# Mutating a nanobody against a Campylobacterales protein tyrosine phosphatase

The target was a protein tyrosine phosphatase from Campylobacterales, possibly one domain of a larger protein. Its binding site consisted mostly of loops, with a short stretch of helix.

Target sequence: MKSIIFVCLGNICRSSLAEGVANQRVKELGLNVKIESAGLSRYHNGEAPCALSQEIAKKHGLDISHQISQHTSEFDLGSFDLVVALDESNKKELLSMGLSNVKKLGDFGFGGKGVADLYYEPHKEEEVWEMVSVGVEKILEEMF

Starting nanobody (VHH): EVQLVESGGGLVQAGGSLRLSCVASGISVSDGSLAWYRQPPGNERDWVATISDRGTEYADSVKGRFTVSRDNAKNTLYLQMNSLEPEDTATYYCWDFFKAIWGQGTLVTVSS

Predicted complex (target, then binder):
Amino acid sequence: MKSIIFVCLGNICRSSLAEGVANQRVKELGLNVKIESAGLSRYHNGEAPCALSQEIAKKHGLDISHQISQHTSEFDLGSFDLVVALDESNKKELLSMGLSNVKKLGDFGFGGKGVADLYYEPHKEEEVWEMVSVGVEKILEEMF
Amino acid sequence: EVQLVESGGGLVQAGGSLRLSCVASGISVSDGSLAWYRQPPGNERDWVATISDRGTEYADSVKGRFTVSRDNAKNTLYLQMNSLEPEDTATYYCWDFFKAIWGQGTLVTVSS
């Protein structure tokens, strides 16, 4: 069984959305894939996804409200087939941990562009949705 | 318990200026990310500006005309609107990222 983990800083806006999108697409395609998400910071552990990500997901028929933010220490990141960073800062931190299985979500259709942090750019929720949805699709296409 | 209260809206002639206020209680304007949005009559709510620890960001349609600032002592966020156009007519809301709360709004009408 293939496995993917999406990683951003807080695991409330970006990687939580990516997990939800990936799980929905895996179900639609009938794939046997383990999908997880986590954050590089413990600050938001135990929190549900941020309101903006829940709203944009809901607009597109996806309910992510049940997710709970988790720190990367809850996982053996090296055991995943792919660790997907949401931006360059996330990727650099993951690589500093000695991981070799790290790609950016933006590597899949967006030339390596980082996914916007909605905390700073809350107006970019549609752009984040597009990058996440397209990126997830391309990741699954490459793995299968 | 957490409230955002906008004020300062009204009727103004095109080319005029107006300053909106958003008084916060239960949260601090000095922390986090706050934004101004506007909803033109019969339309969706549009982003106007954001202020955070990185500074300020503005929608292209208002850049150079609008300025966001905050007064931490008064726990108040401001929107200075200059060179107003009829297209700026909307109800203006302030919004807090973490609490995901909106104020009640203040109506700005720009007449030609």
């Amino acid at each position: 069984m293939k496995s993917i983990i999406f990683v951003c800083l807080g695991n409330i806006c970006r990687s939580s959305l990516a997990e939800g999108v990936a799980n929905q697409r895996v179900k639609e395609l009938g794939l046997n894939v383990k999908i997880e998400s986590a954050g590089l910071s413990r600050y938001h552990n135990g929190e549900a996804p941020c309101a903006l990500s829940q709203e944009i997901a809901k607009k597109h028929g996806l309910d992510i409200s049940h997710q709970i933010s988790q720190h990367t220490s809850e996982f053996d990141l090296g055991s995943f087939d792919l660790v997907v960073a949401l931006d360059e800062s996330n990727k650099k931190e993951l690589l500093s941990m000695g991981l070799s299985n790290v790609k950016k979500l933006g590597d899949f259709g967006f030339g390596g562009k980082g996914v916007a942090d909605l905390y700073y750019e809350p107006h970019k929720e549609e752009e984040v949705w597009e990058m996440v949805s397209v990126g997830v699709e391309k990741i699954l296409e490459e793995m299968f | 318990e957490v409230q955002l209260v906008e004020s300062g809206g009204g009727l103004v002639q095109a080319g005029g200026s107006l300053r909106l206020s958003c008084v916060a209680s239960g949260i601090s304007v000095s922390d986090g990310s706050l934004a101004w949005y506007r909803q033109p009559p019969g339309n969706e709510r549009d982003w106007v500006a954001t202020i955070s620890d990185r500074g300020t960001e503005y929608a292209d349609s208002v850049k150079g005309r609008f300025t966001v600032s905050r007064d931490n002592a008064k726990n108040t966020l401001y929107l200075q609107m200059n060179s107003l156009e009829p297209e700026d007519t909307a109800t203006y809301y302030c919004w807090d990222f973490f609490k995901a709360i909106w104020g009640q709004g203040t109506l700005v009408t720009v007449s030609s």

Numbering ran sequentially along each chain, without an antibody scheme. All structures and binding outcomes were computed predictions rather than measurements.

In the starting model, binder Ser33 in CDR1 hydrogen-bonded to the backbone of target Tyr119, while Ser52, Asp53 and Arg54 in CDR2 gathered around target Tyr120. In CDR3, Trp95 lay against target Leu52 and Pro122, and Phe97 and Phe98 both met Tyr119. Framework Trp47 rested on target His123.

## Round 1: G32L/S33F/F98L

Predicted affinity decreased following G32L/S33F/F98L, relative to the starting baseline. Binder Gly32 had grazed target Tyr119, Ser33 had bonded to its backbone, and Phe98 had touched both it and His44. The variant could not be placed reliably. Phenylalanine lacks serine's hydroxyl, but no single mutation could be blamed.

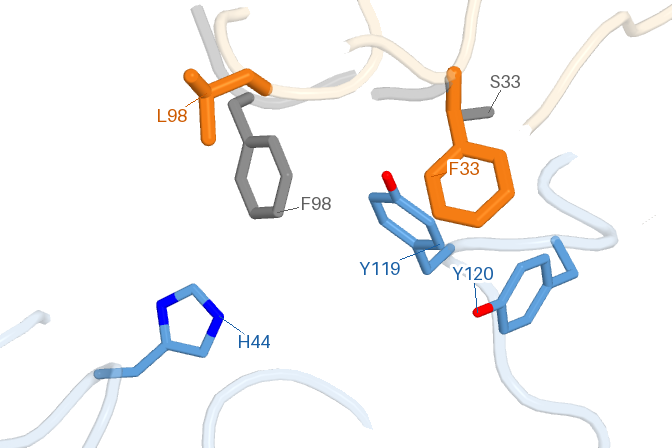
F98L and S33F overlaid on the baseline pose near His44, Tyr119 and Tyr120, with old side chains gray, new ones orange and target residues blue. Dashes in these pictures mark polar contacts in a single prediction; the discussion ignores those that don't recur across predictions.

## Round 2: S33N

Under S33N, modelled affinity went down. No dependable pose emerged. Asparagine can form hydrogen bonds, but it may have been too long to replace serine against the backbone of target Tyr119.

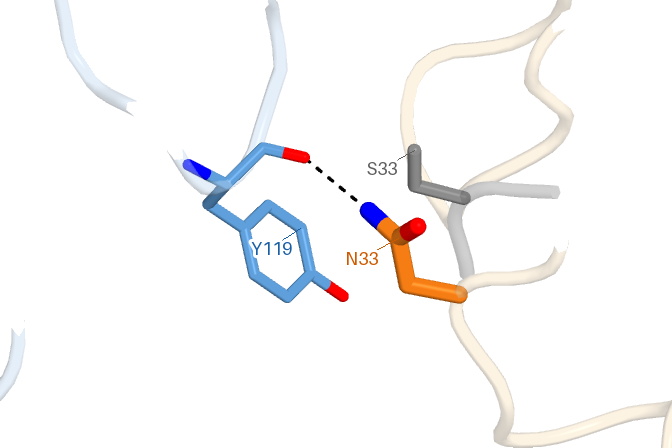
S33N beside target Tyr119.

## Round 3: A100Q

The predicted binding call for A100Q was a loss. Ala100 in CDR3 had only brushed Ala51 on the target helix. Glutamine's long side chain possibly fitted poorly there, though the variant's placement was too uncertain to tell.

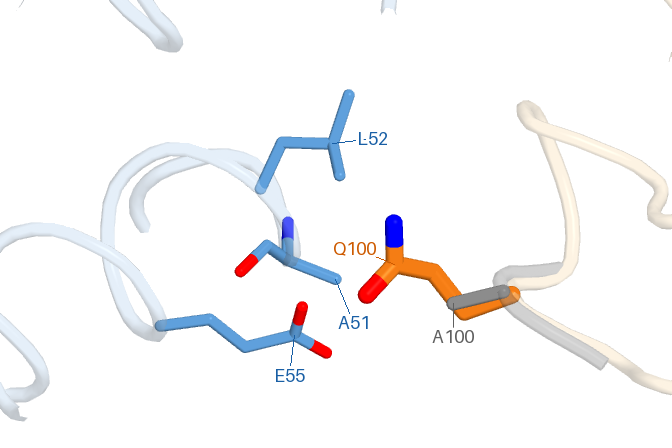
A100Q overlaid on the baseline pose near target Ala51, Leu52 and Glu55.

## Round 4: S33R/D53N/R54T/F97L

S33R/D53N/R54T/F97L appeared to leave computed affinity lower. Binder Asp53 had hydrogen-bonded to target Tyr120, Arg54 had leaned on it, and Phe97 had occupied a largely hydrophobic patch of target Cys13, Cys50, Leu52, Leu118 and Tyr119. With Ser33 also replaced and no trustworthy pose, the causes were inseparable.

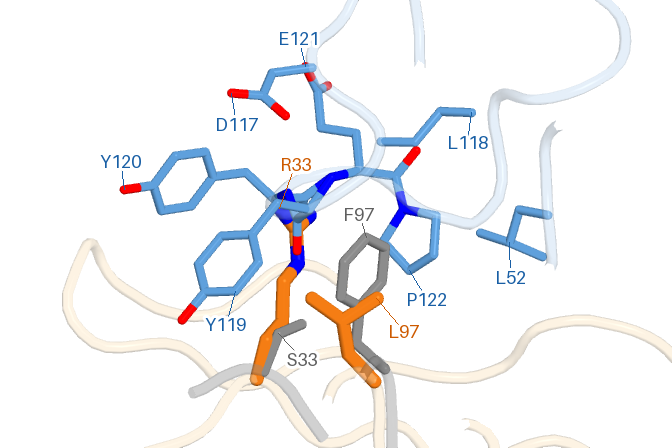
F97L and S33R overlaid on the baseline pose near target Leu52, Leu118 and Tyr119.

## Round 5: S33L

Against the baseline, expected affinity decreased with S33L. The pose was unresolved. Leucine added bulk and removed the hydroxyl next to target Tyr119, which, together with S33N, suggested a need for a small hydrogen-bonding side chain.

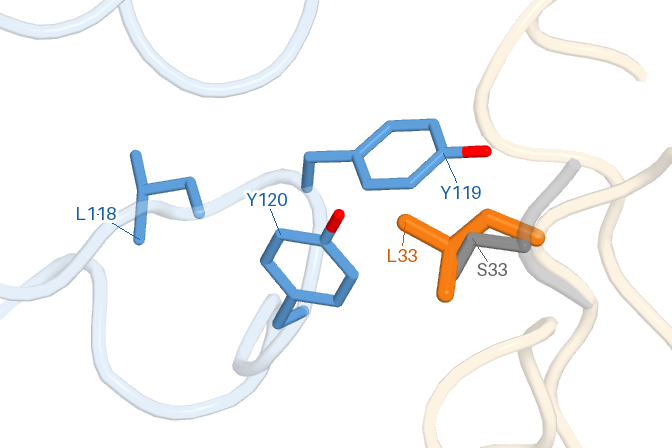
S33L overlaid on the baseline pose near target Leu118, Tyr119 and Tyr120.

## Round 6: F98Y

Under F98Y, predicted affinity went up, and the variant became the baseline. Binder Tyr98 lay against target His44 and Tyr119, just as phenylalanine had. A more polar ring may have suited these polar aromatic neighbours, but no new hydrogen bond appeared, and the contacts did not explain the gain.

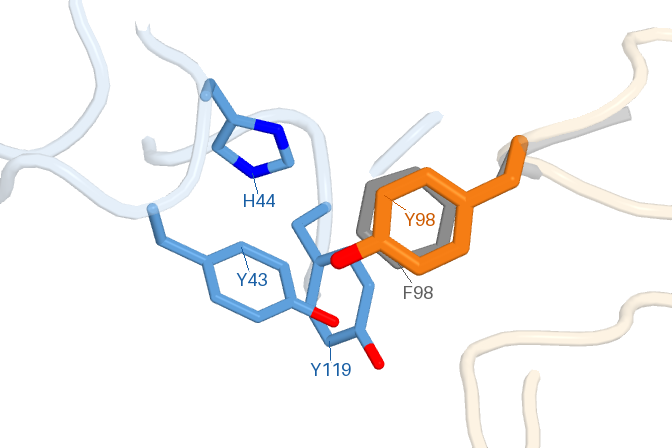
F98Y beside target Tyr43, His44 and Tyr119.

## Round 7: R54K/Y98F/A100G

The computed binding call for R54K/Y98F/A100G was a loss. Binder Lys54 kept arginine's contact with target Tyr120, and Gly100 still grazed Ala51. Binder Phe98 retained target Tyr119 but lost His44. Undoing the previous gain plausibly contributed.

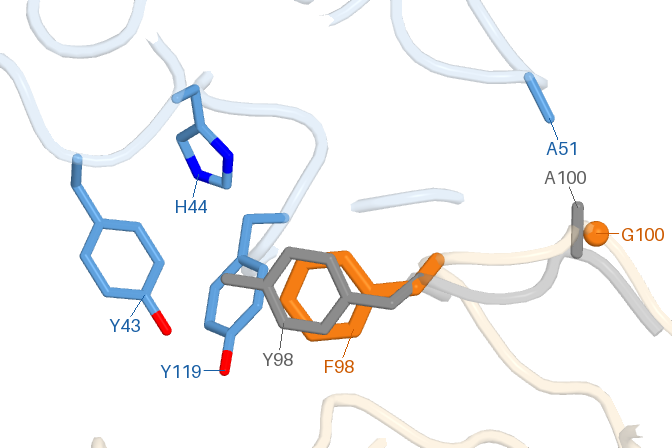
Y98F and A100G with target His44, Ala51 and Tyr119.

## Round 8: S33R/T50D/F97D/A100V

S33R/T50D/F97D/A100V seemed to leave modelled affinity far lower. No convincing complex formed. Charges replaced binder Thr50, which had rested on target Pro122, Phe97 in the hydrophobic patch, and Ser33 beside target Tyr119. Burying them would probably have been costly, while the effect of valine near target Ala51 was unknown.

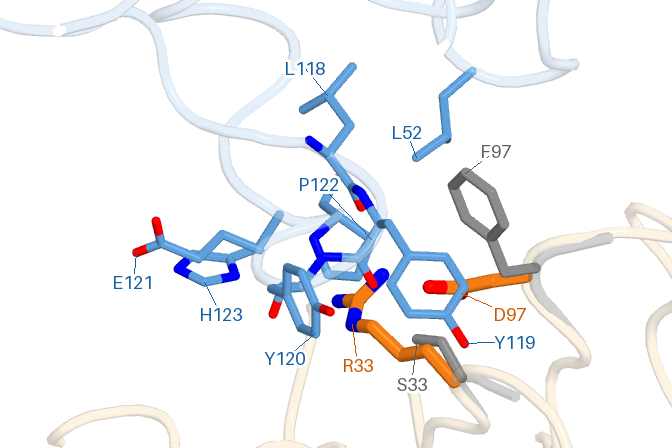
F97D and S33R overlaid on the baseline pose near target Leu52, Leu118 and Tyr119.

## Round 9: R54N/E57L/F97L

Predicted affinity decreased sharply from the baseline following R54N/E57L/F97L. Binder Arg54 had touched target Tyr120, whereas Glu57 in CDR2 had no persistent partner. Leucine at 97 may have filled the hydrophobic patch less well than a ring, but there was no reliable pose to confirm this.

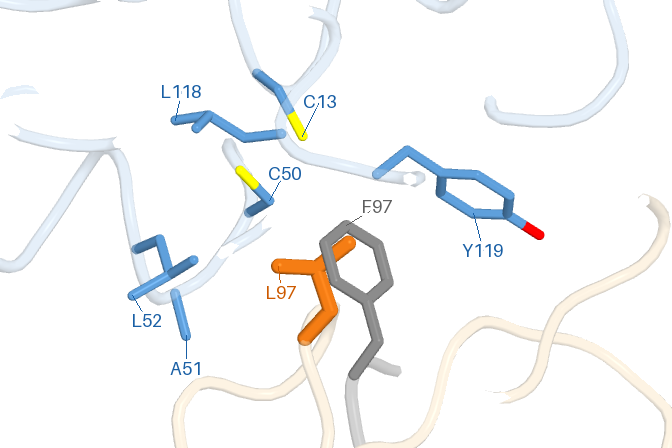
F97L among target Cys13, Cys50, Leu52, Leu118 and Tyr119.

## Round 10: S52N

Under S52N, computed affinity went down steeply. Binder Ser52 had sat against target Tyr120, and this mutation alone left the pose uncertain. There was probably little room for the larger amide beside the ring.

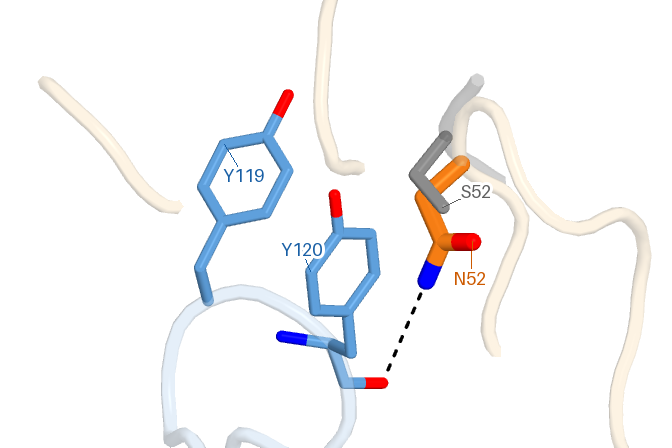
S52N beside target Tyr119 and Tyr120.

## Round 11: S52G/E57D/Y98Q/A100S

The modelled binding call for S52G/E57D/Y98Q/A100S was a large loss. The binder gave up its serine against target Tyr120 and its ring against His44 and Tyr119, and could not be positioned confidently. These seemed likelier causes than the changes at 57 and 100, which had made little contact.

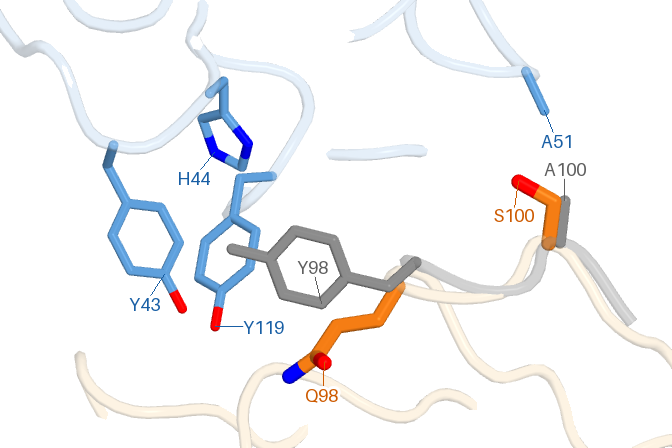
Y98Q and A100S overlaid on the baseline pose near target His44, Ala51 and Tyr119.

## Round 12: G32I/R54K/F97L/Y98V

G32I/R54K/F97L/Y98V appeared to leave predicted affinity much lower. Both CDR3 rings touching target Tyr119 became smaller aliphatic groups, while binder position 32 gained bulk and 54 kept its charge. Lost aromatic packing was a plausible cause, although no firm pose showed it.

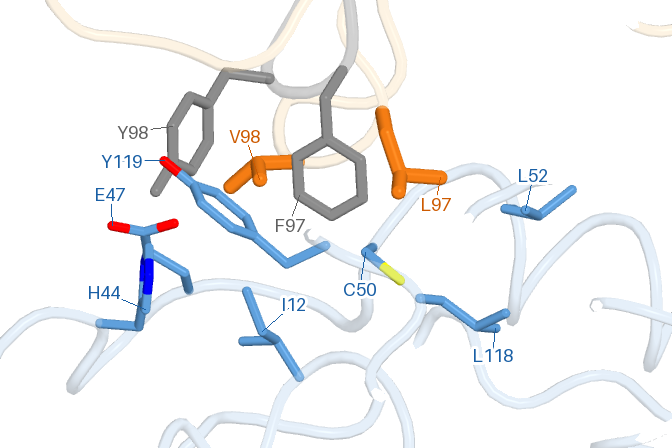
F97L and Y98V with target His44, Cys50, Leu118 and Tyr119.

## Round 13: T50A/S52Y/D53L

Relative to the baseline, expected affinity decreased greatly with T50A/S52Y/D53L. The binder's placement was unclear. Alanine offered target Pro122 less surface, Tyr52 may have crowded target Tyr120, and leucine could not reproduce aspartate's side-chain hydrogen bonding.

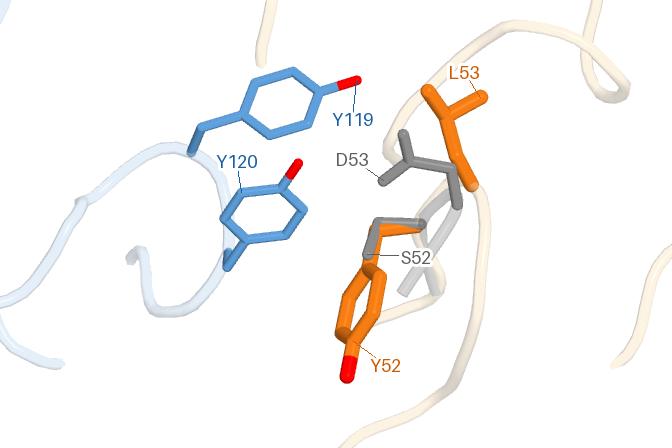
S52Y and D53L overlaid on the baseline pose near target Tyr119 and Tyr120.

## Round 14: G32W/R54L/Y98G

Under G32W/R54L/Y98G, modelled affinity went far down. No credible pose remained. Glycine at binder position 98 left no side chain for target His44 and Tyr119 and may have loosened CDR3. Tryptophan near Tyr119 or leucine near Tyr120 could also have hurt.

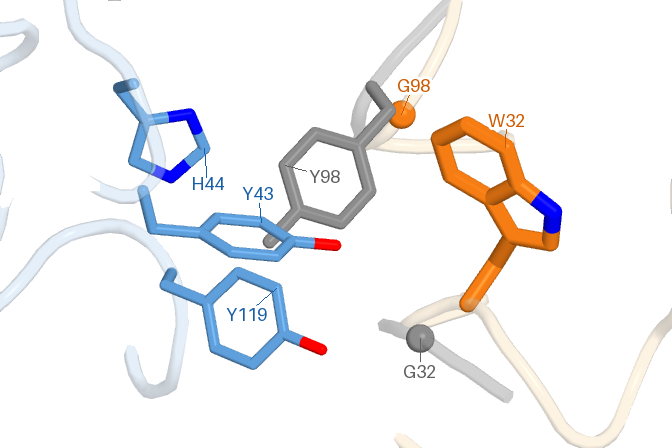
Y98G and G32W overlaid on the baseline pose near target Tyr43, His44 and Tyr119.

## Round 15: S33T/D53E/Y98W/A100N

The predicted binding call for S33T/D53E/Y98W/A100N was a large gain, and all four mutations entered the baseline. Binder Thr33, still small and bearing a hydroxyl, preserved the hydrogen bond to the backbone of target Tyr119. The longer Glu53 shifted its hydrogen bond and packing from target Tyr120 to Tyr119.

In CDR3, the broader ring of Trp98 kept target His44 and Tyr119 and also reached Ile12. Where alanine had only skimmed the helix, Asn100 settled against target Ala51 and hydrogen-bonded to Glu55, a natural partner for an amide. Binder Phe97 lost its contact with target Cys13. The wider CDR3 footprint probably helped, but no mutation's share was isolated.

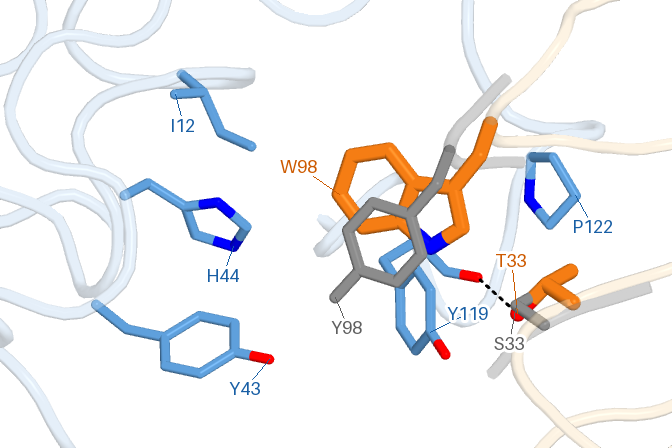
Y98W and S33T with target Ile12, His44 and Tyr119.

## Round 16: T50L/S52A/R54S/F97I

T50L/S52A/R54S/F97I seemed to leave computed affinity far lower. The mutations altered the CDR2 residues touching target Pro122 and Tyr120 and removed the ring that met Cys50, Leu52, Leu118 and Tyr119. Branched isoleucine may have been a poor substitute, but without a reliable pose the cause stayed open.

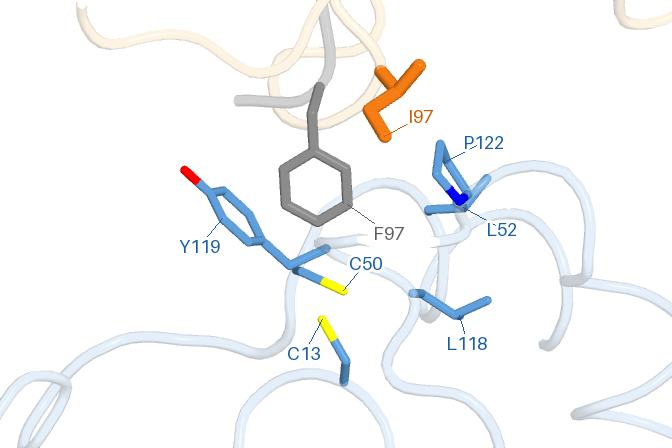
F97I overlaid on the baseline pose near target Cys50, Leu52, Leu118 and Tyr119.

## Round 17: S28D/D31F/E57I

Predicted affinity increased following S28D/D31F/E57I, which became the new baseline. Binder Glu57 had by then lain close to the like-charged target Glu121, whereas Ile57 lightly touched Tyr120, Glu121 and His123. CDR1 positions 28 and 31 made no lasting contact before or after. Relief of charge repulsion was the simplest reading, though E57I was not tested alone.

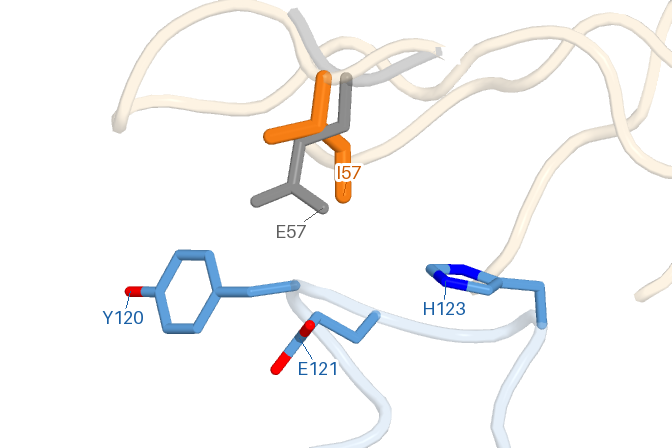
E57I beside target Tyr120, Glu121 and His123.

## The final design

The best design came from round 17 and carried S28D/D31F/S33T/D53E/E57I/F98W/A100N relative to the start. Its predicted binding was far better than the starting nanobody's, and its interface was modelled with confidence.

Final sequence: EVQLVESGGGLVQAGGSLRLSCVASGIDVSFGTLAWYRQPPGNERDWVATISERGTIYADSVKGRFTVSRDNAKNTLYLQMNSLEPEDTATYYCWDFWKNIWGQGTLVTVSS

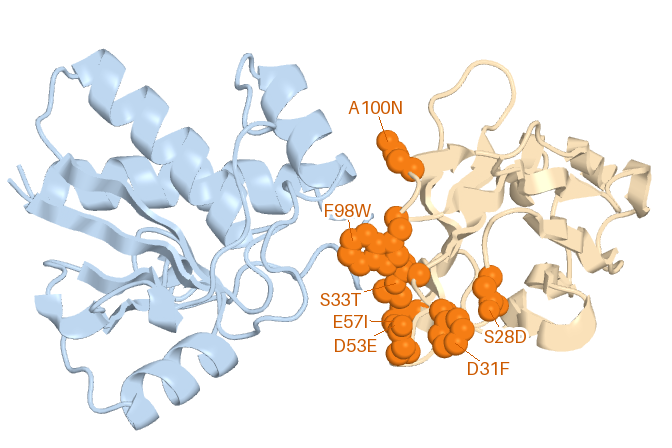
The final complex, with the target pale blue, the binder pale orange and side chains that differ from the start as orange spheres.

## What this target wants from a binder

The predictions favored a binder built around target Tyr119 and Tyr120. That meant serine or threonine at binder position 33 for the Tyr119 backbone, a small serine at 52 beside Tyr120, and an acidic hydrogen-bond partner at 53. Binder Arg54 also covered Tyr120, Thr50 and Trp95 met target Pro122, and Trp47 met His123.

In CDR3 they favored aromatic rings: phenylalanine at 97 for the patch around target Cys50 and Leu118, and tyrosine or tryptophan at 98 for His44 and Tyr119. Asparagine at 100, facing target Glu55, and uncharged isoleucine at 57, near target Glu121, were favored within combinations.

The predictions argued directly against asparagine or leucine at 33, asparagine at 52 and glutamine at 100. Non-aromatic residues at 97 or 98 and charges aimed at hydrophobic surfaces also looked best avoided, although they were tried only alongside other mutations.